Designing a nanobody against a phage head-tail joining protein

An aspartate stands out on one strand of this phage head-tail joining protein from Paracoccaceae, a charged side chain in a site rich in valine, leucine and alanine. The structures and binding effects described here are all computed, and none has been measured.

The target sequence: MAQTQGAPLSRGKELLIRDRLVTFERRAETGRNALNEPTFTWAEIGRSWGAVENLGAQEQVALQTEGMVAAVRVLVLDTPLARSVSLVDRIRVLGETWDLVGRGPHAVRRGIFAFTAARASPGVAP

The starting nanobody: DVQLVESGGGLVQPGGSLRLSCAASESLLNIPIMAWYRQGPGEQRELVAVIFLSGSTNYADSVKGRFTISRDNAKNMVYLLMSNLRPEDTAVYYCNRNVGDPWGQGTQVTVSS

Backbone model:
């Protein structure tokens, strides 16, 4: 089954084209190991078509991401799924996995929910 | 505003270990990024390690494989476990949110034989 790109919002000062598939993931406990410690995996909790925007230079400085992380804005429709995503969750888009550092309704674009997403290099929590 | 208090520093021999603690005055679930910085004598402050709410981490090259950042959101604590310490790790260590809040007093780590 081929996924179609999300329809652009036809109102506002500029057209928002949501042509990237955004996958939301959440940690789910999968059981316990031989030491009775919880084990986890990342499980998909939903997908949405989204737009990915670069942060401006001033926004990048405000995030203070001193070369450790790339950061982008991810815009999706403001849906119950999008609103359920918290900062402990993560997203996949542009072939990469991103951690979340901000979320909320878009200040200007009605009906759009925004995430501020950052990549961390490898470093696995125990 | 969040208050962050560093502790756990001290004098240690080369090759030794220390665990630094950072106590937060409010829930870490509201703080998406926590980081450790350090400032050596006559040096600029540098980023050492970062940890996201998701558990993802990143480290400065100079400490990879020797330092481990962790967070205990239930206890509102962030930790830096430092192993195989070297004299060049001597510095005042600070925790902070990755947004430029005021710096605390820090905790001194001195690595000397």
């Amino acid at each position: 089954m081929a996924q179609t790109q999300g329809a652009p919002l036809s109102r506002g000062k500029e057209l928002l084209i949501r042509d990237r598939l955004v996958t939301f993931e959440r940690r789910a406990e999968t059981g316990r190991n031989a030491l009775n410690e919880p084990t986890f995996t990342w499980a998909e909790i939903g997908r949405s078509w989204g737009a990915v925007e670069n942060l401006g230079a001033q926004e990048q400085v405000a995030l203070q991401t001193e070369g450790m992380v790339a950061a982008v804005r991810v815009l999706v429709l403001d849906t119950p799924l999008a609103r359920s995503v918290s900062l402990v969750d993560r997203i996949r888009v542009l072939g990469e996995t991103w951690d979340l550092v901000g979320r909320g309704p878009h200040a200007v674009r009605r009906g759009i929910f925004a995430f501020t997403a950052a990549r961390a290099s490898p470093g696995v929590a125990p | 505003d969040v208050q962050l208090v560093e502790s756990g520093g001290g004098l240690v021999q080369p090759g030794g270990s220390l665990r630094l603690s950072c106590a937060a005055s409010e829930s870490l679930l509201n703080i998406p990024i926590m980081a450790w910085y350090r400032q050596g004598p006559g040096e600029q402050r540098e980023l050492v390690a970062v940890i996201f709410l998701s558990g993802s981490t990143n480290y400065a090259d100079s400490v990879k494989g020797r330092f481990t950042i962790s967070r205990d959101n239930a206890k509102n604590m962030v930790y830096l476990l430092m192993s195989n310490l070297r004299p060049e790790d001597t510095a005042v260590y600070y925790c902070n949110r990755n947004v430029g809040d005021p710096w605390g007093q820090g905790t001194q780590v001195t690595v000397s034989s």

Numbering runs sequentially along each chain, without an antibody scheme. The aspartate is target Asp99, and the nanobody meets it with its second binding loop, CDR2. Every change is made in the binder, and each mutant is built on and compared with the incumbent, the best design so far.

1. What happens with F52W/S54F, when Phe52 lies against target Val69, Asp99, Val101, Ala118 and Ala120, and Ser54 hydrogen-bonds to Asp99? The predicted loss is large. The mutant cannot be placed reliably on the target, so we can only suspect that two bigger side chains crowd the loop.

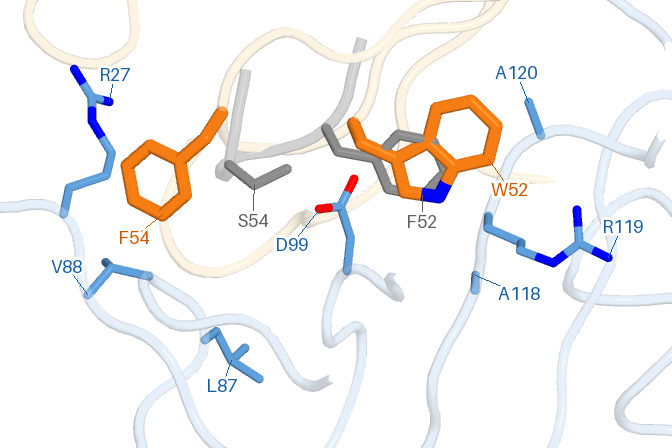
F52W/S54F near target Val88, Asp99 and Ala118, with old side chains gray, new ones orange and target residues blue. Only one of the repeated predictions is pictured each time, with dashes for its possible hydrogen bonds; a bond that most other predictions lack is treated as absent in the text.

2. How does S54I/Y59V fare, given that Ser54 bonds to target Asp99 and Tyr59 only grazes target Met68? Predicted binding is about unchanged, and the starting design stays. The binder shifts, Ile54 rests against target Trp42, Val88, Arg90 and Asp99, and the backbone of binder Leu47 gains a hydrogen bond to target Glu66. These contacts may repay the lost serine bond.

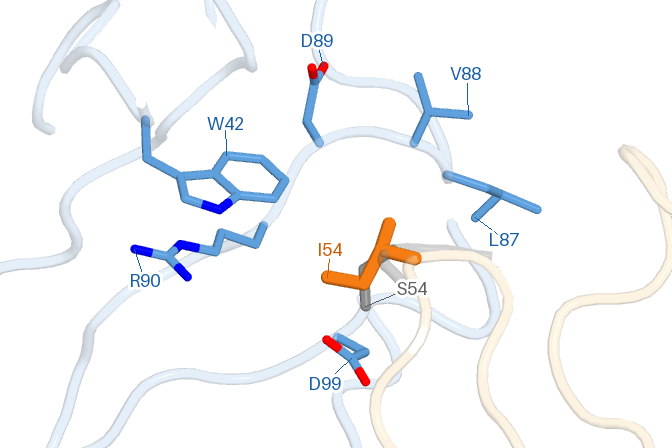
S54I among target Trp42, Val88, Arg90 and Asp99.

3. Binder Leu53 sits on target Leu87 and Val88, while binder Asn58 bonds to the backbone of target Met68 and touches target Ser121, so what does L53R/N58L do? This mutant is expected to be a much weaker binder. No dependable pose emerges. A charge beside two nonpolar residues could be costly, but either change may be responsible.

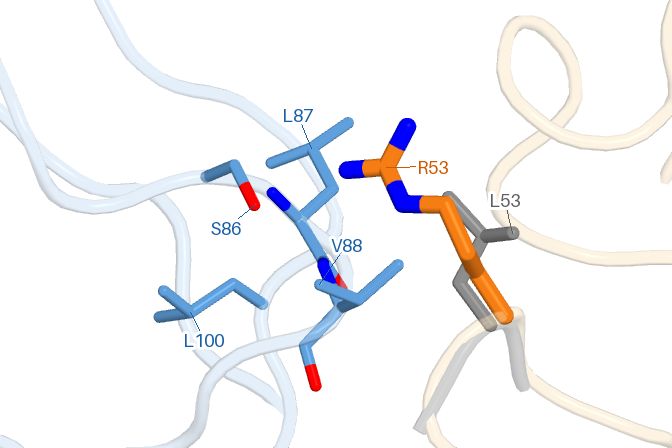
L53R, laid onto the incumbent's pose, beside target Leu87 and Val88.

4. What of G55T/T57S, where Gly55 has no lasting contact and Thr57 makes a backbone hydrogen bond with target Gly123? The predicted effect is neutral, and neither change is kept. In a shifted pose, Thr55 bonds to target Arg27 while Ser57 loses steady contact, plausibly an even trade.

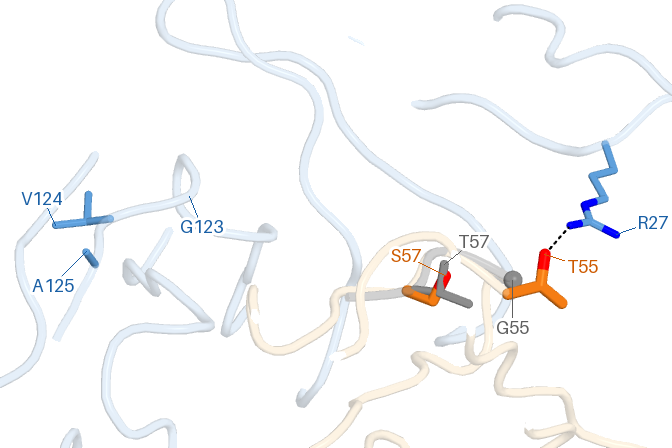
G55T/T57S with target Arg27 and Gly123.

5. What follows from S56Y/N58D, which replaces a serine bonded to target Asp99 and the asparagine bonded to the backbone of target Met68? A large predicted loss follows, with no trustworthy pose to inspect. Tyrosine may be too bulky here, and aspartate cannot donate a hydrogen bond as asparagine can.

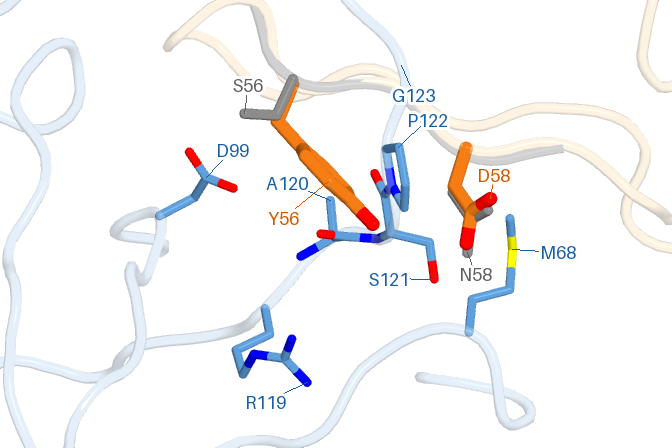
S56Y/N58D, laid onto the incumbent's pose, near target Met68, Asp99 and Ser121.

6. How does the site take F52W/G55E, which enlarges the ring lying over target Val101 and Ala118 and puts a charge on an unengaged glycine? The predicted effect is negative, and the placement is uncertain. Both tryptophan mutants lose ground, which suggests limited room, although neither tests tryptophan alone.

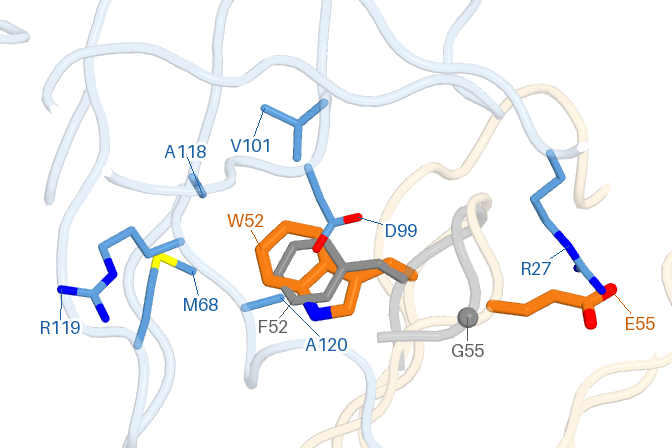
F52W/G55E with target Arg27, Asp99, Val101 and Ala118.

7. With Leu53 on target Leu87 and Val88, and Asn98 of the binder's CDR3 brushing target Leu63 and Gln64, what comes of L53M/N98G? It brings a predicted gain and becomes the incumbent. Met53 only skims target Leu87 and Asp99, but Gly98 forms a backbone-to-backbone hydrogen bond with target Gln64. Glycine's flexibility may let the chains meet, though the two changes share the credit.

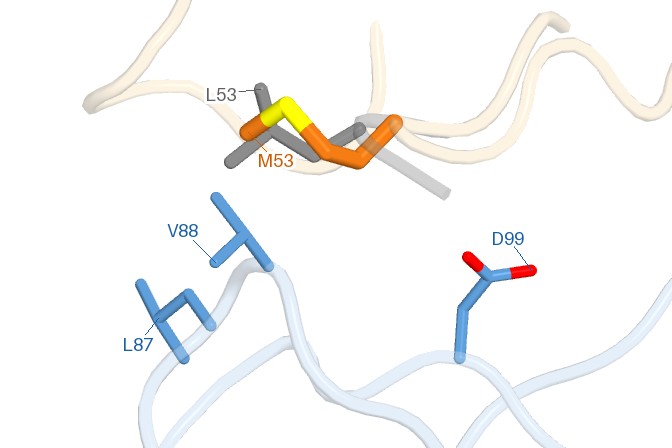
L53M beside target Leu87, Val88 and Asp99.

8. What should we expect of F52H/N58V/G100A? Phe52 covers target Val69, Asp99 and Ala118 through Ala120, Asn58 bonds to the backbones of target Met68 and Ser121, and Gly100 grazes target Gln64. The predicted effect is strongly negative, and no pose is convincing. A smaller, more polar histidine may cover the patch poorly, but three simultaneous changes leave the cause open.

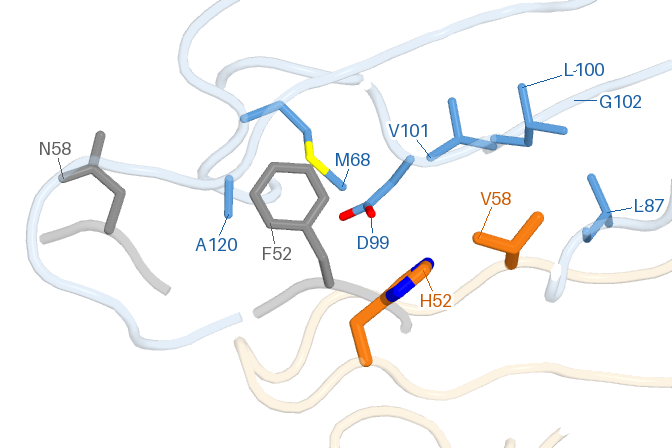
F52H/N58V near target Met68, Asp99, Val101 and Ala120.

9. Where does M53K/N58M lead, when Met53 lightly meets target Leu87 and Asp99 and Asn58 bonds to the target backbone? It leads to a predicted loss. Lys53 lies along target Leu87 and Val88, and Met58 against target Met68, Val69 and Ala120. As the binder shifts, its Phe52 gains target Val101 but leaves Val69, Arg119 and Ala120. That movement, or lysine's charge on a nonpolar patch, may be the cost.

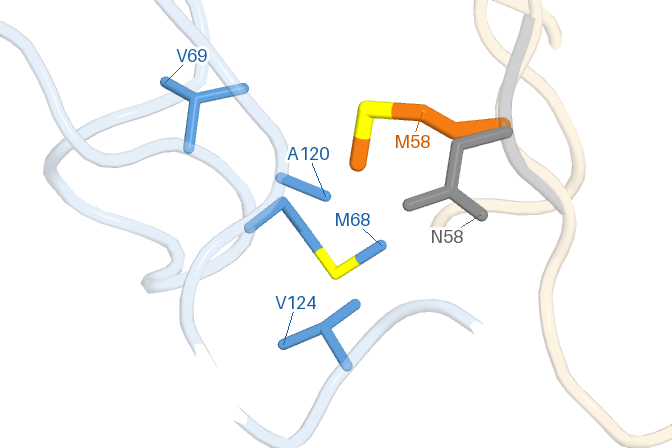
N58M, with the old binder laid onto the new pose, near target Met68, Val69 and Ala120.

10. What does I33D/S54L do to a binder whose Ile33 rests on target Val101 and whose Ser54 bonds to target Asp99 through both backbone and side chain? Much weaker binding is predicted, without a reliable pose. A likely difficulty is the new acid facing a valine, near a carboxylate that also loses a hydroxyl partner.

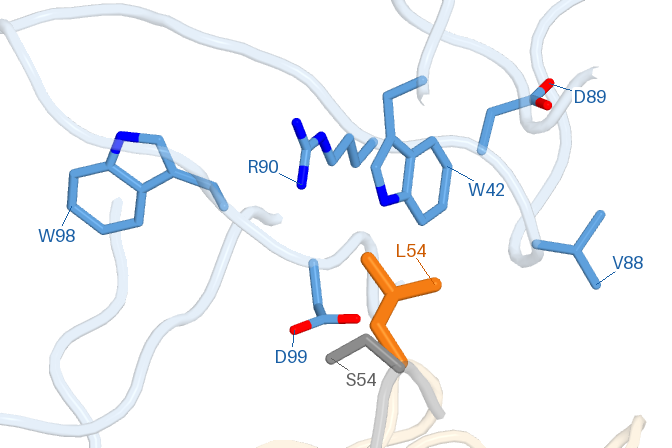
S54L, laid onto the incumbent's pose, among target Trp42, Val88 and Asp99.

11. How about S56I/Y59W/G98R, where Ser56 and Tyr59 brush target Asp99 and Met68 respectively, and Gly98 pairs with the backbone of target Gln64? The mutant is expected to be a weaker binder. Ile56, Trp59 and Arg98 merely graze target Ala120, Met68 and Ala62, in that order. Binder Val99 gains a backbone bond with target Ala62, but the added bulk appears to buy little packing.

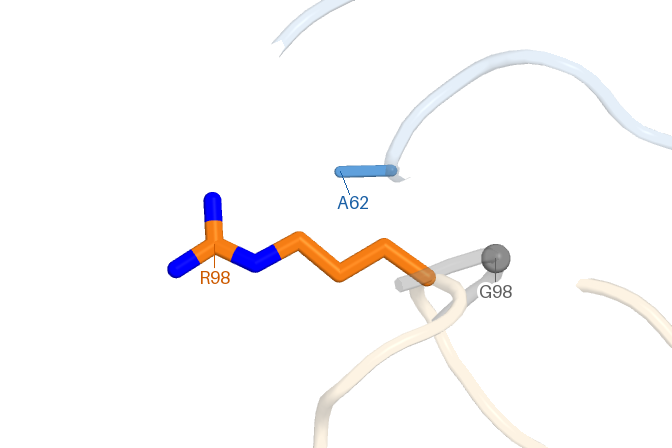
G98R beside target Ala62.

12. What results from I33L/N58V/Y59R, with Ile33 on target Val101, Asn58 bonded to the backbones of target Met68 and Ser121, and Tyr59 just reaching Met68? The predicted effect is positive, and this is the new incumbent. Leu33 keeps target Val101, Val58 settles against target Met68 and Ala120, and Arg59 brushes Met68 and the target's tail, Val124 to Pro126. The pose shifts, bringing binder Phe52 onto target Val101, binder Met53 onto target Leu87, and binder Ser56 into a bond with target Asp99. This reseating may outweigh the contacts that binder Phe52 and Ser54 give up. Evidently N58V, also present in mutant 8, can be accommodated.

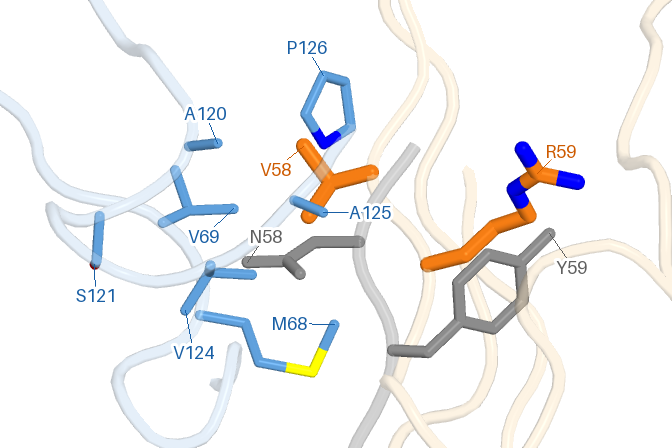
N58V/Y59R with target Met68, Ala120 and Val124 to Pro126.

13. What if M53L/G98N restores two starting residues, now that Met53 rests on target Leu87 and Val88 and Gly98 bonds to target Gln64? Predicted binding hardly moves, and the incumbent stays. Leu53 covers the same pair, while Asn98 bonds to the backbones of target Leu63 and Gln64. In this setting, an amide side chain seems able to stand in for glycine's backbone bond.

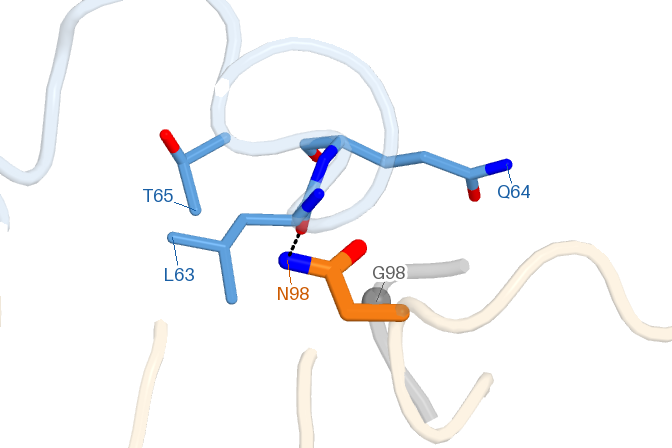
G98N beside target Leu63, Gln64 and Thr65.

14. How does V58S/G98K/V99D turn out, given Val58 against target Met68 and Ala120, and the backbones of binder Gly98 and Val99 bonded to target Gln64? There is a large predicted loss. Ser58 bonds to the backbones of target Met68 and Ser121, but Lys98 makes only glancing contacts and the binder's new Asp99 makes no steady ones. The pose shifts, and binder Leu33, Tyr37 and Ala60 lose their holds on target Val101, Gln64 and Met68. Serine's bonds probably cannot offset such widespread loosening.

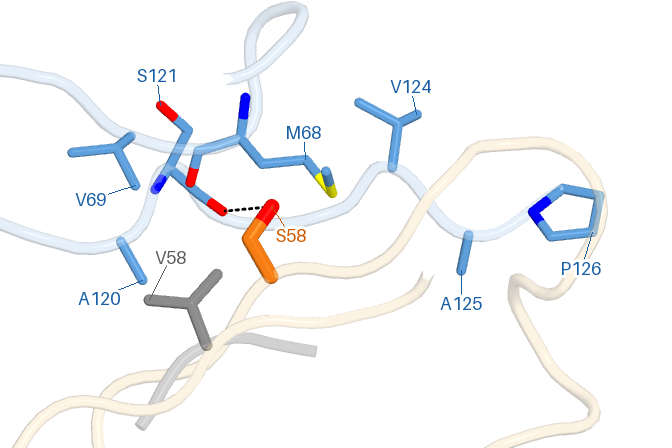
V58S near target Met68, Ala120 and Ser121.

15. What do the two aromatic rings of S56F/R59Y bring, replacing a serine bonded to target Asp99 and an arginine that skims the target's tail? They bring a strongly negative predicted effect. Phe56 lies against target Asp99 and Ala120, and Tyr59 only grazes target Met68, although binder Lys64 gains a bond to the backbone of target Ala125. Covering a carboxylate with a ring that offers no hydrogen bond may be part of the penalty.

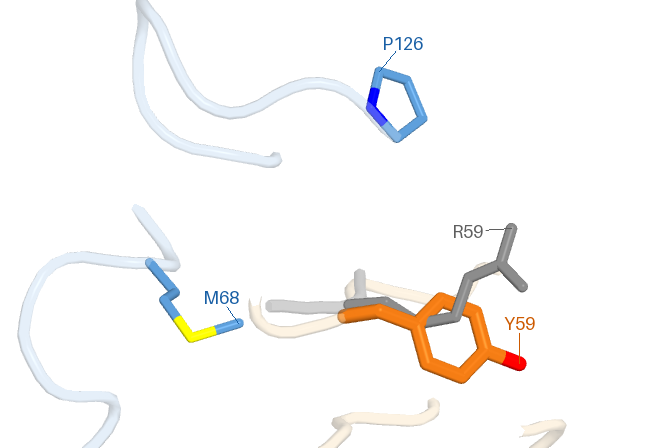
R59Y with target Met68 and Pro126.

16. Binder Ser54 bonds to target Asp99, and the backbone of binder Val99 to target Gln64, so which way does S54T/V99Q go? It is expected to be a stronger binder and takes over as incumbent. Thr54 keeps the bond to target Asp99, presses against it and target Trp42, and bonds through its backbone to target Arg27. Gln99 only brushes target Ala62 and Gln64. Threonine's pairing of hydroxyl and methyl is an appealing explanation, though it is not tested alone.

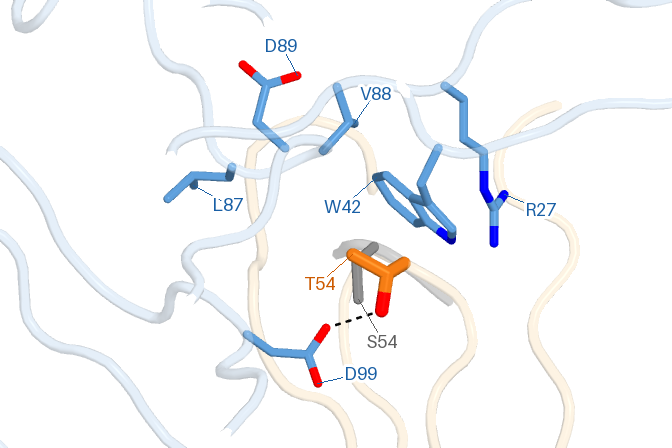
S54T among target Arg27, Trp42 and Asp99.

17. What happens when L33Y/V50G enlarges the leucine on target Val101 and removes a side chain that just reaches target Val69? The result is a predicted loss. Tyr33 meets target Thr65 instead, and Gly50 has no lasting contact, although binder Val58 picks up Val69. Losing the aliphatic contact with Val101 may matter, as may a gap left by glycine.

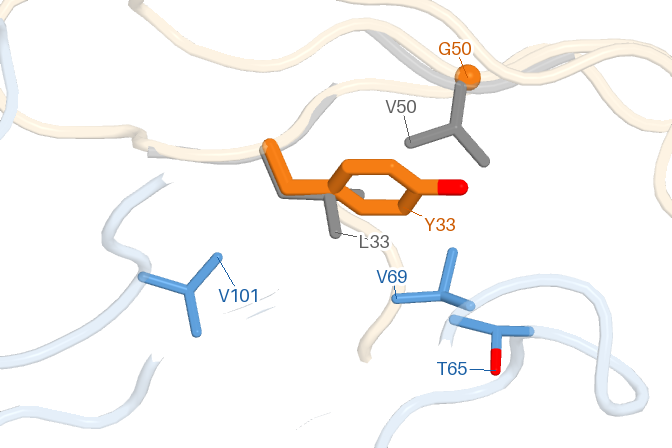
L33Y/V50G with target Thr65, Val69 and Val101.

18. What is the effect of M53I/T54V/T57V, with Met53 on target Leu87 and Val88, Thr54 bonded to target Asp99, and Thr57 brushing target Ala125 and Pro126? The mutant is expected to bind far more weakly. Ile53 keeps the same partners, and Val54 retains target Arg27 and Trp42 but touches Asp99 without bonding to it. Val57 loses contact, and binder Arg59 loses a backbone bond with target Ala125. The missing hydroxyls may both count, but mutant 2 tolerates isoleucine at position 54 in a shifted pose, so that hydroxyl's worth seems to depend on context.

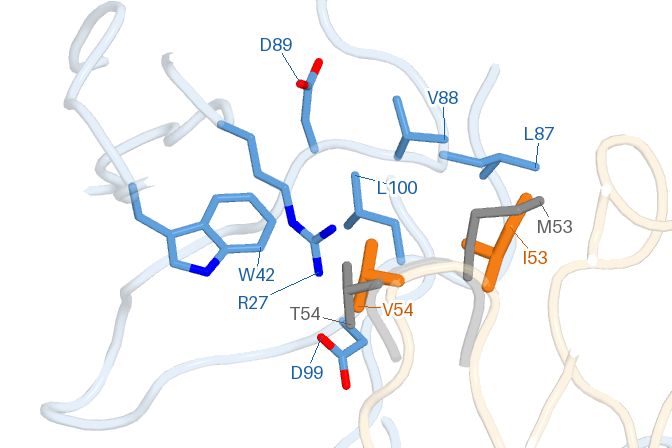
M53I/T54V near target Trp42, Leu87, Val88 and Asp99.

The best design overall is mutant 16, which carries I33L/L53M/S54T/N58V/Y59R/N98G/V99Q. It is expected to be a much stronger binder than the starting nanobody, and its interface is modelled with confidence.

Its sequence: DVQLVESGGGLVQPGGSLRLSCAASESLLNIPLMAWYRQGPGEQRELVAVIFMTGSTVRADSVKGRFTISRDNAKNMVYLLMSNLRPEDTAVYYCNRGQGDPWGQGTQVTVSS

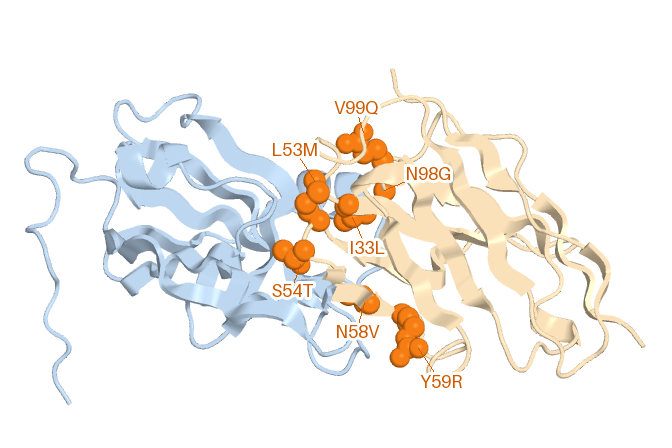
The whole final complex, with the target pale blue, the binder pale orange and side chains that differ from the start as orange spheres.

What, then, does this target want? The predictions favor small hydroxyl side chains at target Asp99, supplied by binder Thr54 and Ser56, with the threonine also reaching target Trp42. Around them they favor nonpolar packing: binder Phe52 over target Val69, Val101 and Ala118, binder Pro32 and an aliphatic residue at 33 on target Val101, methionine or leucine at binder 53 on target Leu87 and Val88, and binder Leu47, Val58 and Ala60 around target Met68.

At the edges, the favored designs hydrogen-bond to the target's backbone. Binder Tyr37 and a glycine or asparagine at 98 engage target Gln64, while binder Arg59 holds target Ala125 and Pro126.

The predictions disfavor mutants that replace binder Phe52, put bulky residues at 56, aspartate or tyrosine at 33, or long positive side chains at 53 or 98. Each of those changes comes with others, so these are patterns across mutants, and the cost of any single one remains an inference.